User: How can a small protein grip a surface where nonpolar patches lie among charged and hydrogen-bonding groups, which are costly to strip of water? The target is a GST C-terminal domain-containing protein from Clupeocephala, and the binder is a 67-residue minibinder.

Target: MALRELSSLEKFLGIKKLNKYSTQGERKVPVLQNNNAQSLVGLATISCHLVHEAKRRELLGDSAEQRAVVQQWLEYRLTRLDHCSRDEINIILKELNQYLVDKVYLAGNSITLADMLMYYGIHHIIMELAVQQKEKYLNVTRWFDHIQHYPGVRHHLPPVLKLPFKKR

Starting binder: MSEEDLSPEERRARRIVAERLGSEFRKRVMKMPLEDAIFLARHYAEYDDSEKGEEALRLLEEARRRR

A model of the two together, with the target as the first chain:
């Protein structure tokens, strides 16, 4: 859930401050109490805030182009992935697989918050895929396997084993 | 870091890593941070037992020690 993802992100960032989280609404949107007394609402907003506090702004993108792509994937996570029905899963996997045909990371040439939040959000889908479907979406499984082995990213999630990634 | 700032040995190592993924990845692997290239090389070396892959990883780790 979103609170576990935020805890994992804090650990990846080395944040030792004890942040207080709650949820609001039917969708259990995360809320962080800000030191300025104004709460921050939403997984993407809070994650970006944590990245700024840890002084890891490169995770949001270095160039204007990379930053825009990071923001697009954060929106995709929140609007498409988190709200997808079972019928939409194959559409999302096809879209992601086509996007990743020539990419190691979702945004530019380095790991960003886009990779991390998309990885956390899609983990349950990849975990439950049949072997035949994993082989159908080779670009997704390659990307997922790289991200899950990236130091400090997987933290709260079990590894997904035997993912295919090989190209001839 | 730009490709022109890389030593010839690091450039060769990154090209080896990119070829294992596919030629479509070459530009991205050449431009990614060194830590990312090392982890990519190490991760895929676990699935492919080749002397070129092991040497590429070694050269990238050596480049890290020099920075």
């Amino acid at each position: 859930m979103a609170l576990r993802e935020l805890s994992s992100l804090e650990k990846f960032l080395g944040i030792k401050k004890l942040n207080k989280y709650s949820t609001q609404g039917e969708r259990k949107v995360p809320v962080l109490q800000n030191n300025n007394a104004q709460s921050l609402v939403g997984l993407a907003t809070i994650s970006c805030h944590l990245v700024h506090e840890a002084k890891r702004r490169e995770l949001l993108g270095d160039s204007a182009e990379q930053r825009a792509v990071v923001q697009q994937w954060l929106e995709y996570r929140l609007t498409r992935l988190d709200h997808c029905s079972r019928d939409e899963i194959n559409i999302i996997l096809k879209e992601l697989n086509q996007y990743l045909v020539d990419k190691v990371y979702l945004a530019g040439n380095s790991i960003t918050l886009a990779d991390m939040l998309m990885y956390y959000g899609i983990h349950h889908i990849i975990m439950e895929l049949a072997v035949q479907q994993k082989e159908k979406y080779l670009n997704v499984t390659r990307w997922f396997d790289h991200i899950q082995h990236y130091p400090g990213v997987r933290h709260h999630l079990p590894p997904v084993l035997k993912l295919p990634f090989k190209k001839r | 870091m730009s490709e022109e700032d890389l030593s010839p040995e690091e450039r060769r190592a990154r090209r080896i890593v990119a070829e294992r993924l596919g030629s479509e990845f070459r530009k991205r692997v050449m431009k990614m941070p060194l830590e990312d290239a090392i982890f990519l090389a190490r991760h895929y070396a676990e699935y492919d037992d080749s002397e070129k892959g092991e040497e590429a990883l070694r050269l990238l780790e050596e480049a890290r020690r020099r920075r």

Expert: It has to balance burying nonpolar surface against satisfying polar groups. All structures and binding changes here are computed predictions, not observations. Each step replaces a binder residue in the baseline, the best design so far; contact partners belong to the target.

User: Leu21 in helix 1 grazes the target's Val104, Arg142 and Lys167. Explain what Leu21Asp does to binding.

Expert: It impairs predicted binding, and no reliable bound arrangement emerges. Even light contact with Val104 may suit leucine better than a carboxylate.

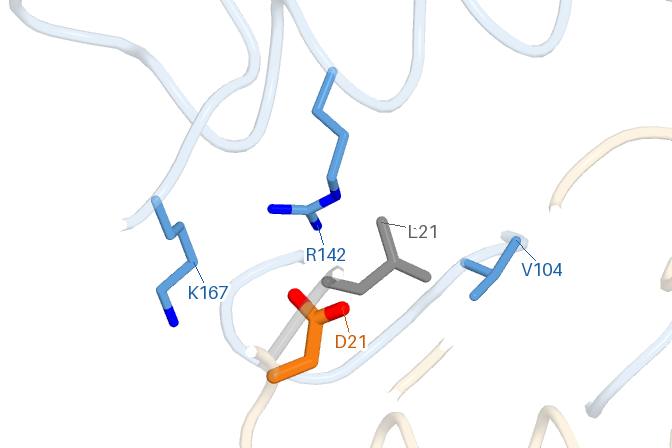
Leu21Asp overlaid on the baseline pose, with the old side chain gray, the new one orange, and target Val104, Arg142 and Lys167 blue. Only one of the repeated predictions is pictured each time, with dashes for its possible hydrogen bonds; the text goes by what most predictions agree on, which may be fewer bonds.

User: Phe39 in helix 3 rests against His146, His149, Tyr150 and Pro151. Weaker or stronger with Phe39Leu?

Expert: Much stronger in the prediction, so this becomes the baseline. Leucine keeps Tyr150 and Pro151, while binder Arg20 gains Phe165 and Lys166. The smaller side chain may let the binder settle differently, despite losing some helix 3 contacts.

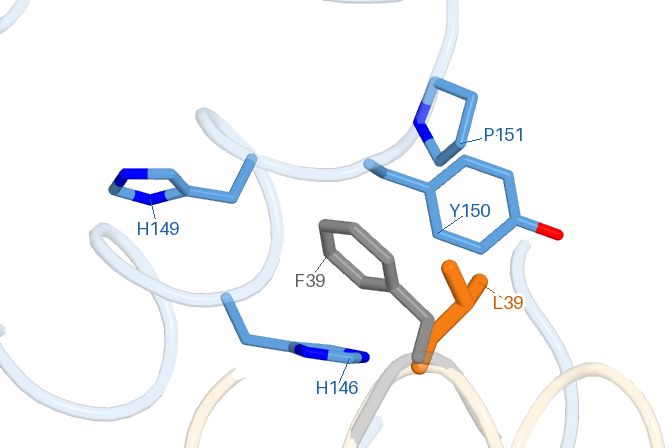
Phe39Leu with target His146, His149, Tyr150 and Pro151.

User: Loop residue Pro33 touches Ser110. Predict the effect of Pro33Asp on complex formation.

Expert: It is predicted to be disfavoured. Aspartate finds no lasting partner, and the loop may miss proline's rigidity.

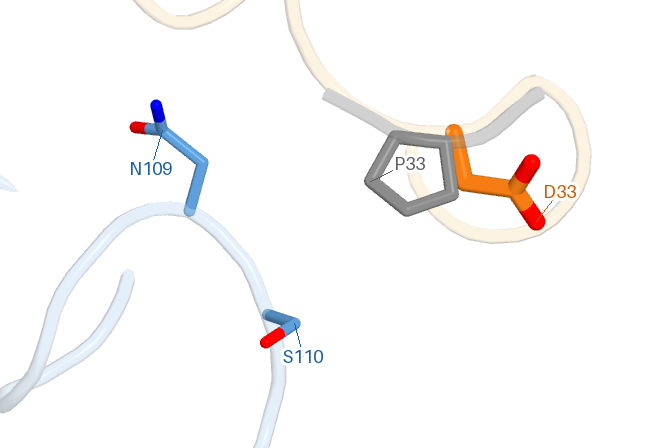
Pro33Asp with target Asn109 and Ser110.

User: Asp36 in helix 3 hydrogen-bonds to Tyr105 and touches Ser110. Would Asp36Gln be a stronger or weaker candidate?

Expert: Weaker, the prediction suggests. Glutamine touches both but moves its hydrogen bond to Tyr150. The short carboxylate probably suits the Tyr105 hydroxyl better.

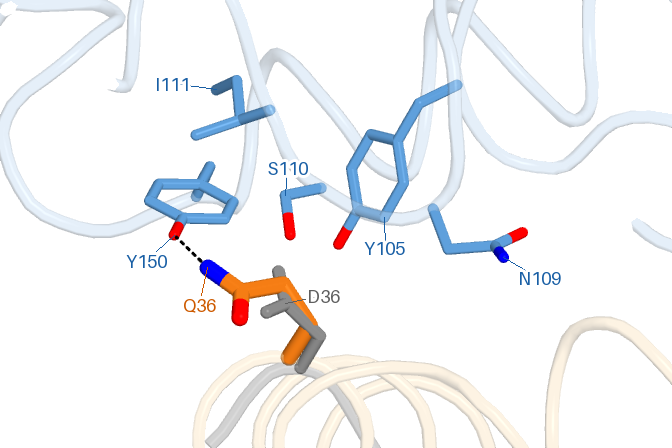
Asp36Gln with target Tyr105, Ser110 and Tyr150.

User: Leu40 in helix 3 lies against Val104 and His146. If I introduce Leu40Ala, does binding go down?

Expert: Yes, predicted binding drops sharply, with no dependable placement of the binder. Alanine is probably too small to cover this patch.

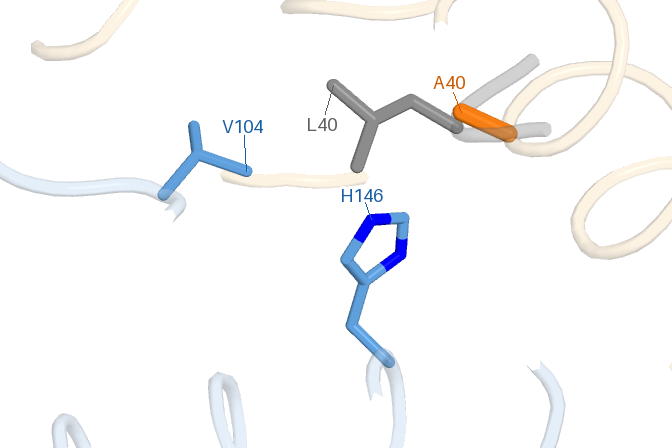
Leu40Ala with target Val104 and His146.

User: How does Leu40Glu, at that same patch, stack up against the baseline?

Expert: Far behind in modelled binding, again without a well-defined complex. Glutamate has more reach than alanine, so the position appears to need nonpolar character as well as size.

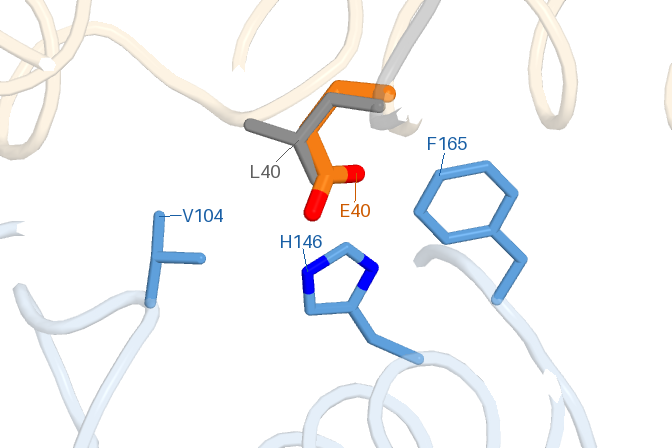
Leu40Glu overlaid on the baseline pose, with target Val104, His146 and Phe165.

User: Loop residue Met32 contacts Val104 and Asn109. What does Met32Glu do to binding?

Expert: It severely impairs computed binding and leaves the binder's position uncertain. Pressing a charge against Val104 probably costs hydration with little in return.

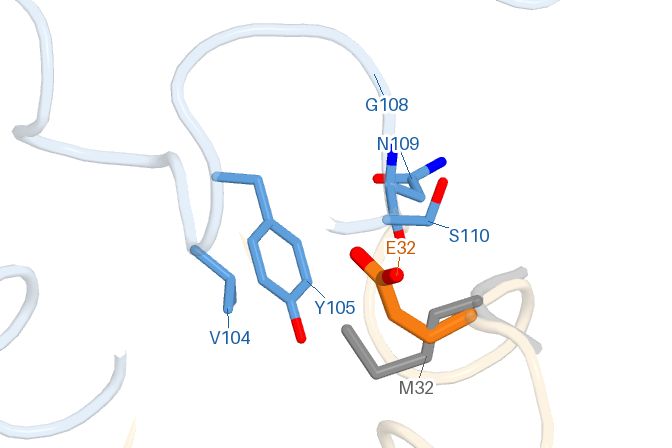
Met32Glu overlaid on the baseline pose, with target Val104, Tyr105 and Asn109.

User: Arg28 in helix 2 hydrogen-bonds to Asn109 and the Asp102 backbone, and touches the likewise positive Lys103. Weaker or stronger with Arg28Met?

Expert: Weaker, as modelled. Methionine touches Lys103, Val104 and Asn109, but both hydrogen bonds vanish, and binder Arg20 and Phe25 lose contacts. Together these losses may outweigh any relief from repulsion.

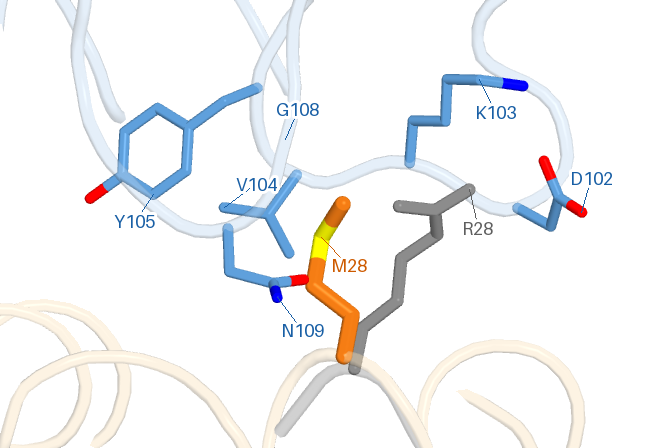
Arg28Met with target Asp102, Lys103, Val104 and Asn109.

User: Phe25 in helix 2 meets Asp102, Lys103, Val104 and Arg142. Predict how Phe25Met affects complex formation.

Expert: It is predicted to be strongly disfavoured. Methionine meets the same residues, so the contacts do not explain the loss.

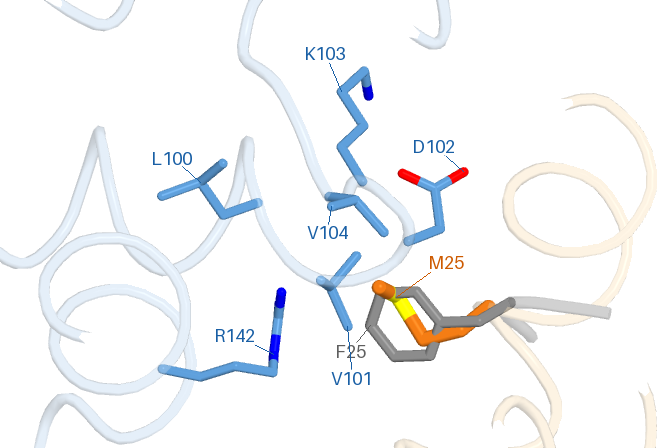
Phe25Met with target Asp102, Lys103, Val104 and Arg142.

User: Back at Met32, beside Val104 and Asn109, would Met32Phe make a stronger or weaker candidate?

Expert: Weaker, by the prediction. The ring keeps both partners and adds Tyr105, but binder Arg20 loses Lys166 and binder Tyr47 loses Phe165. Rigid bulk here may shift the rest of the interface.

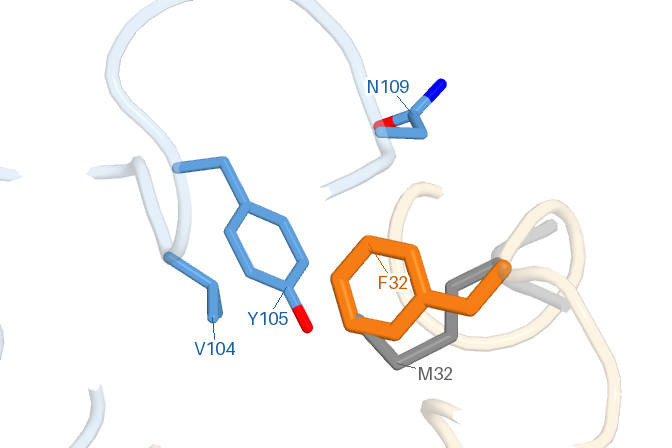
Met32Phe with target Val104, Tyr105 and Asn109.

User: Arg20 in helix 1 leans on Phe165 and the positively charged Lys166. If I introduce Arg20Tyr, does binding go down?

Expert: No, predicted binding goes up, and the replacement joins Phe39Leu in the baseline. Tyrosine keeps both contacts, and binder Asp48 gains a salt bridge to Lys166. Removing repulsion while preserving packing is the likely benefit.

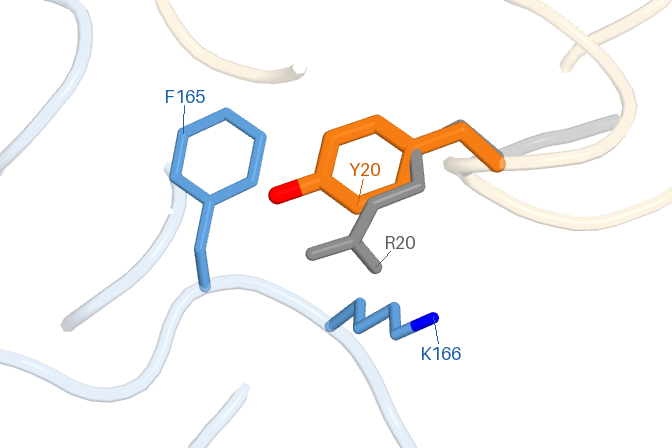
Arg20Tyr with target Phe165 and Lys166.

User: Leu39 now touches His146, Tyr150 and Pro151. How does Leu39Arg compare with the baseline?

Expert: Far behind in predicted binding. Arginine retains Tyr150 and Pro151 but loses His146. These rings seem to prefer a compact nonpolar partner to either a long charged one or phenylalanine.

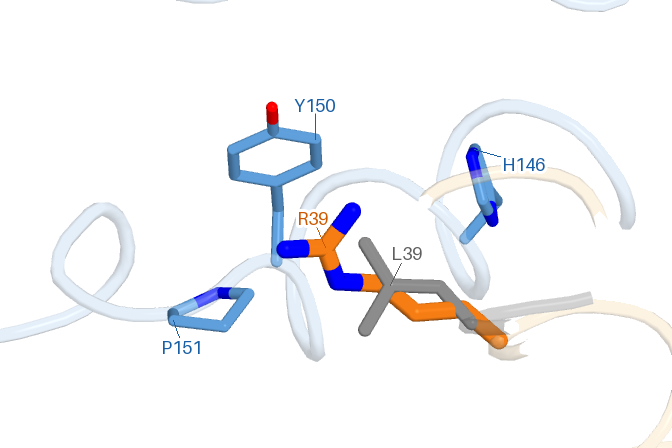
Leu39Arg with target His146, Tyr150 and Pro151.

User: Phe25 still sits against Asp102, Lys103, Val104 and Arg142. Explain what Phe25Lys does.

Expert: It greatly enhances predicted binding and is carried into the baseline. Lysine lies along Val101, Asp102 and Lys103, hydrogen-bonding to Asn139 and the Val101 backbone. Neither phenylalanine nor methionine has a side chain that donates such bonds, which may explain the advantage. Binder Asp36 also gains a hydrogen bond to Tyr150, while binder Arg28 loses its bond to Asp102.

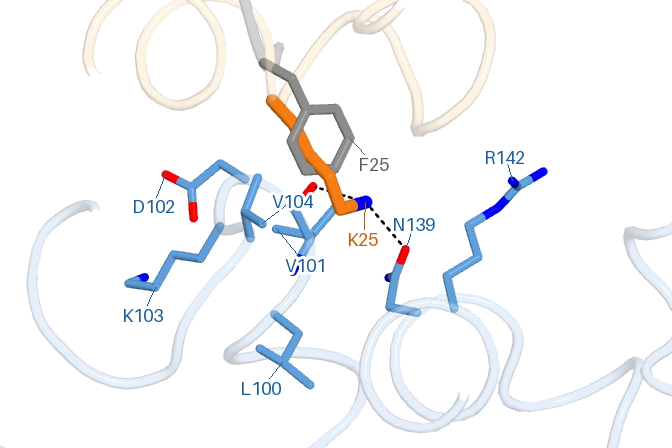
Phe25Lys with target Val101, Asp102, Lys103 and Asn139.

User: Arg28 is now left touching Lys103. Weaker or stronger with Arg28Gly?

Expert: Neither; predicted binding is about the same, and the baseline stays. Glycine only brushes Val104 and Asn109. Arginine has already lost the hydrogen bonds that it gives up in the methionine step, so it may now contribute little.

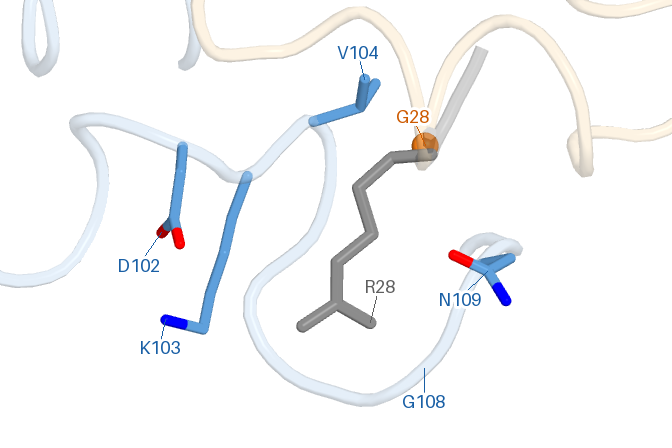
Arg28Gly with target Lys103, Val104 and Asn109.

User: Tyr47 in helix 3 touches Lys166 and forms backbone-to-backbone hydrogen bonds with Lys167 and Arg168. Predict the outcome of Tyr47Asp.

Expert: Complex formation is predicted to be essentially unaffected, so tyrosine stays. Aspartate touches Phe165 and approaches the negative Asp145. A salt bridge gained between binder Asp48 and Lys166 may offset that repulsion and the lost bonds.

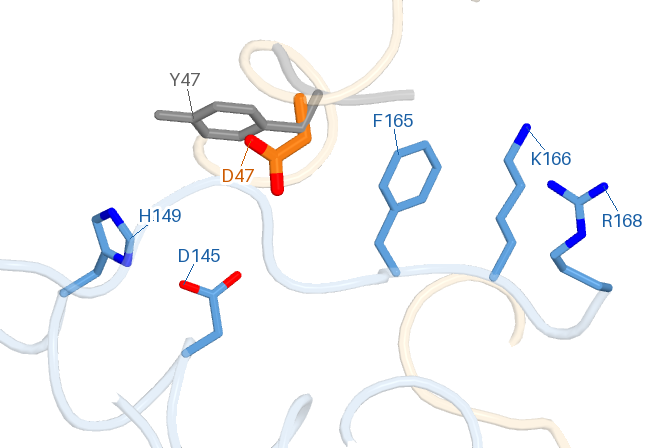
Tyr47Asp with target Asp145, Phe165, Lys166 and Arg168.

User: Glu46 in helix 3 hydrogen-bonds through its backbone to Arg168. Would Glu46Phe be a stronger or weaker candidate?

Expert: Much weaker in the prediction, with no trustworthy binding geometry. A backbone bond alone does not explain this, though glutamate's charge may suit the target's positive tail.

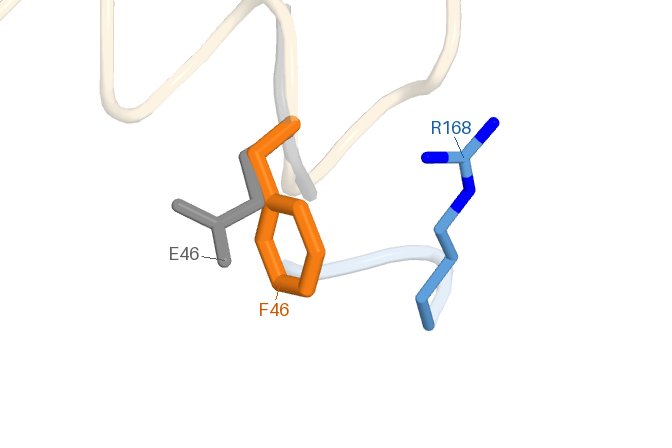
Glu46Phe overlaid on the baseline pose, with target Arg168.

User: Leu40 currently rests on His146. If I introduce Leu40Arg, does binding go down?

Expert: Yes, computed binding falls steeply, and no convincing complex emerges. With alanine and both charges faring badly, nonpolar bulk looks like the requirement.

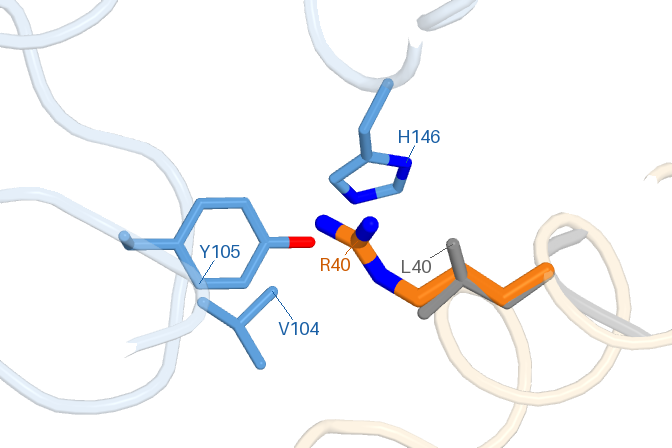
Leu40Arg overlaid on the baseline pose, with target Val104, Tyr105 and His146.

User: Glu24 in helix 2 contacts Val101 and Asp102. How does Glu24Asp stack up?

Expert: Roughly level in predicted binding, so the baseline stands. The shorter acid keeps only Asp102. Binder Tyr44, Tyr47 and Asp48 gain contact with Phe165 while Tyr47 loses Lys166 and Arg168, perhaps an even trade.

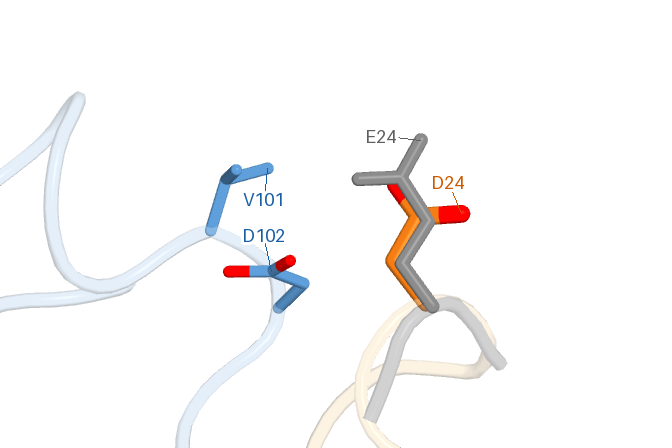
Glu24Asp with target Val101 and Asp102.

User: Which design is best overall?

Expert: The one combining Phe39Leu, Arg20Tyr and Phe25Lys. It is predicted to bind far better than the start, with a confidently modelled interface.

Final binder: MSEEDLSPEERRARRIVAEYLGSEKRKRVMKMPLEDAILLARHYAEYDDSEKGEEALRLLEEARRRR

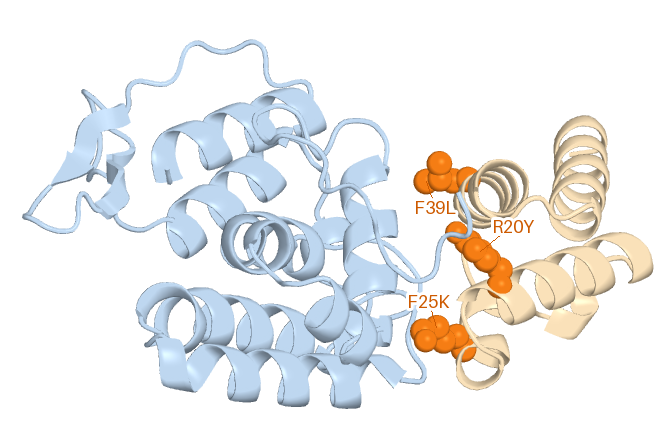
The final complex, with the target pale blue, the binder pale orange and side chains differing from the start as orange spheres.

User: What does this target want from a binder?

Expert: The predictions favour medium-sized nonpolar side chains at three binder positions: Leu39 against His146, Tyr150 and Pro151, Leu40 against His146, and Met32 against Val104. Around these they favour well-placed hydrogen bonds, from Lys25 to Asn139 and the Val101 backbone, and between Asp36 and the target's Tyr105 and Tyr150. In the binder they also prefer uncharged tyrosine to arginine at 20, and retain Leu21, Pro33 and Glu46. Positions 24, 28 and 47 each tolerate the replacement tried in the final design.

The predictions argue against charge at 39 or 40, acids at 21, 32 or 33, phenylalanine at 32, 39 or 46, a nonpolar side chain at 25, glutamine at 36, and shrinking Leu40 to alanine.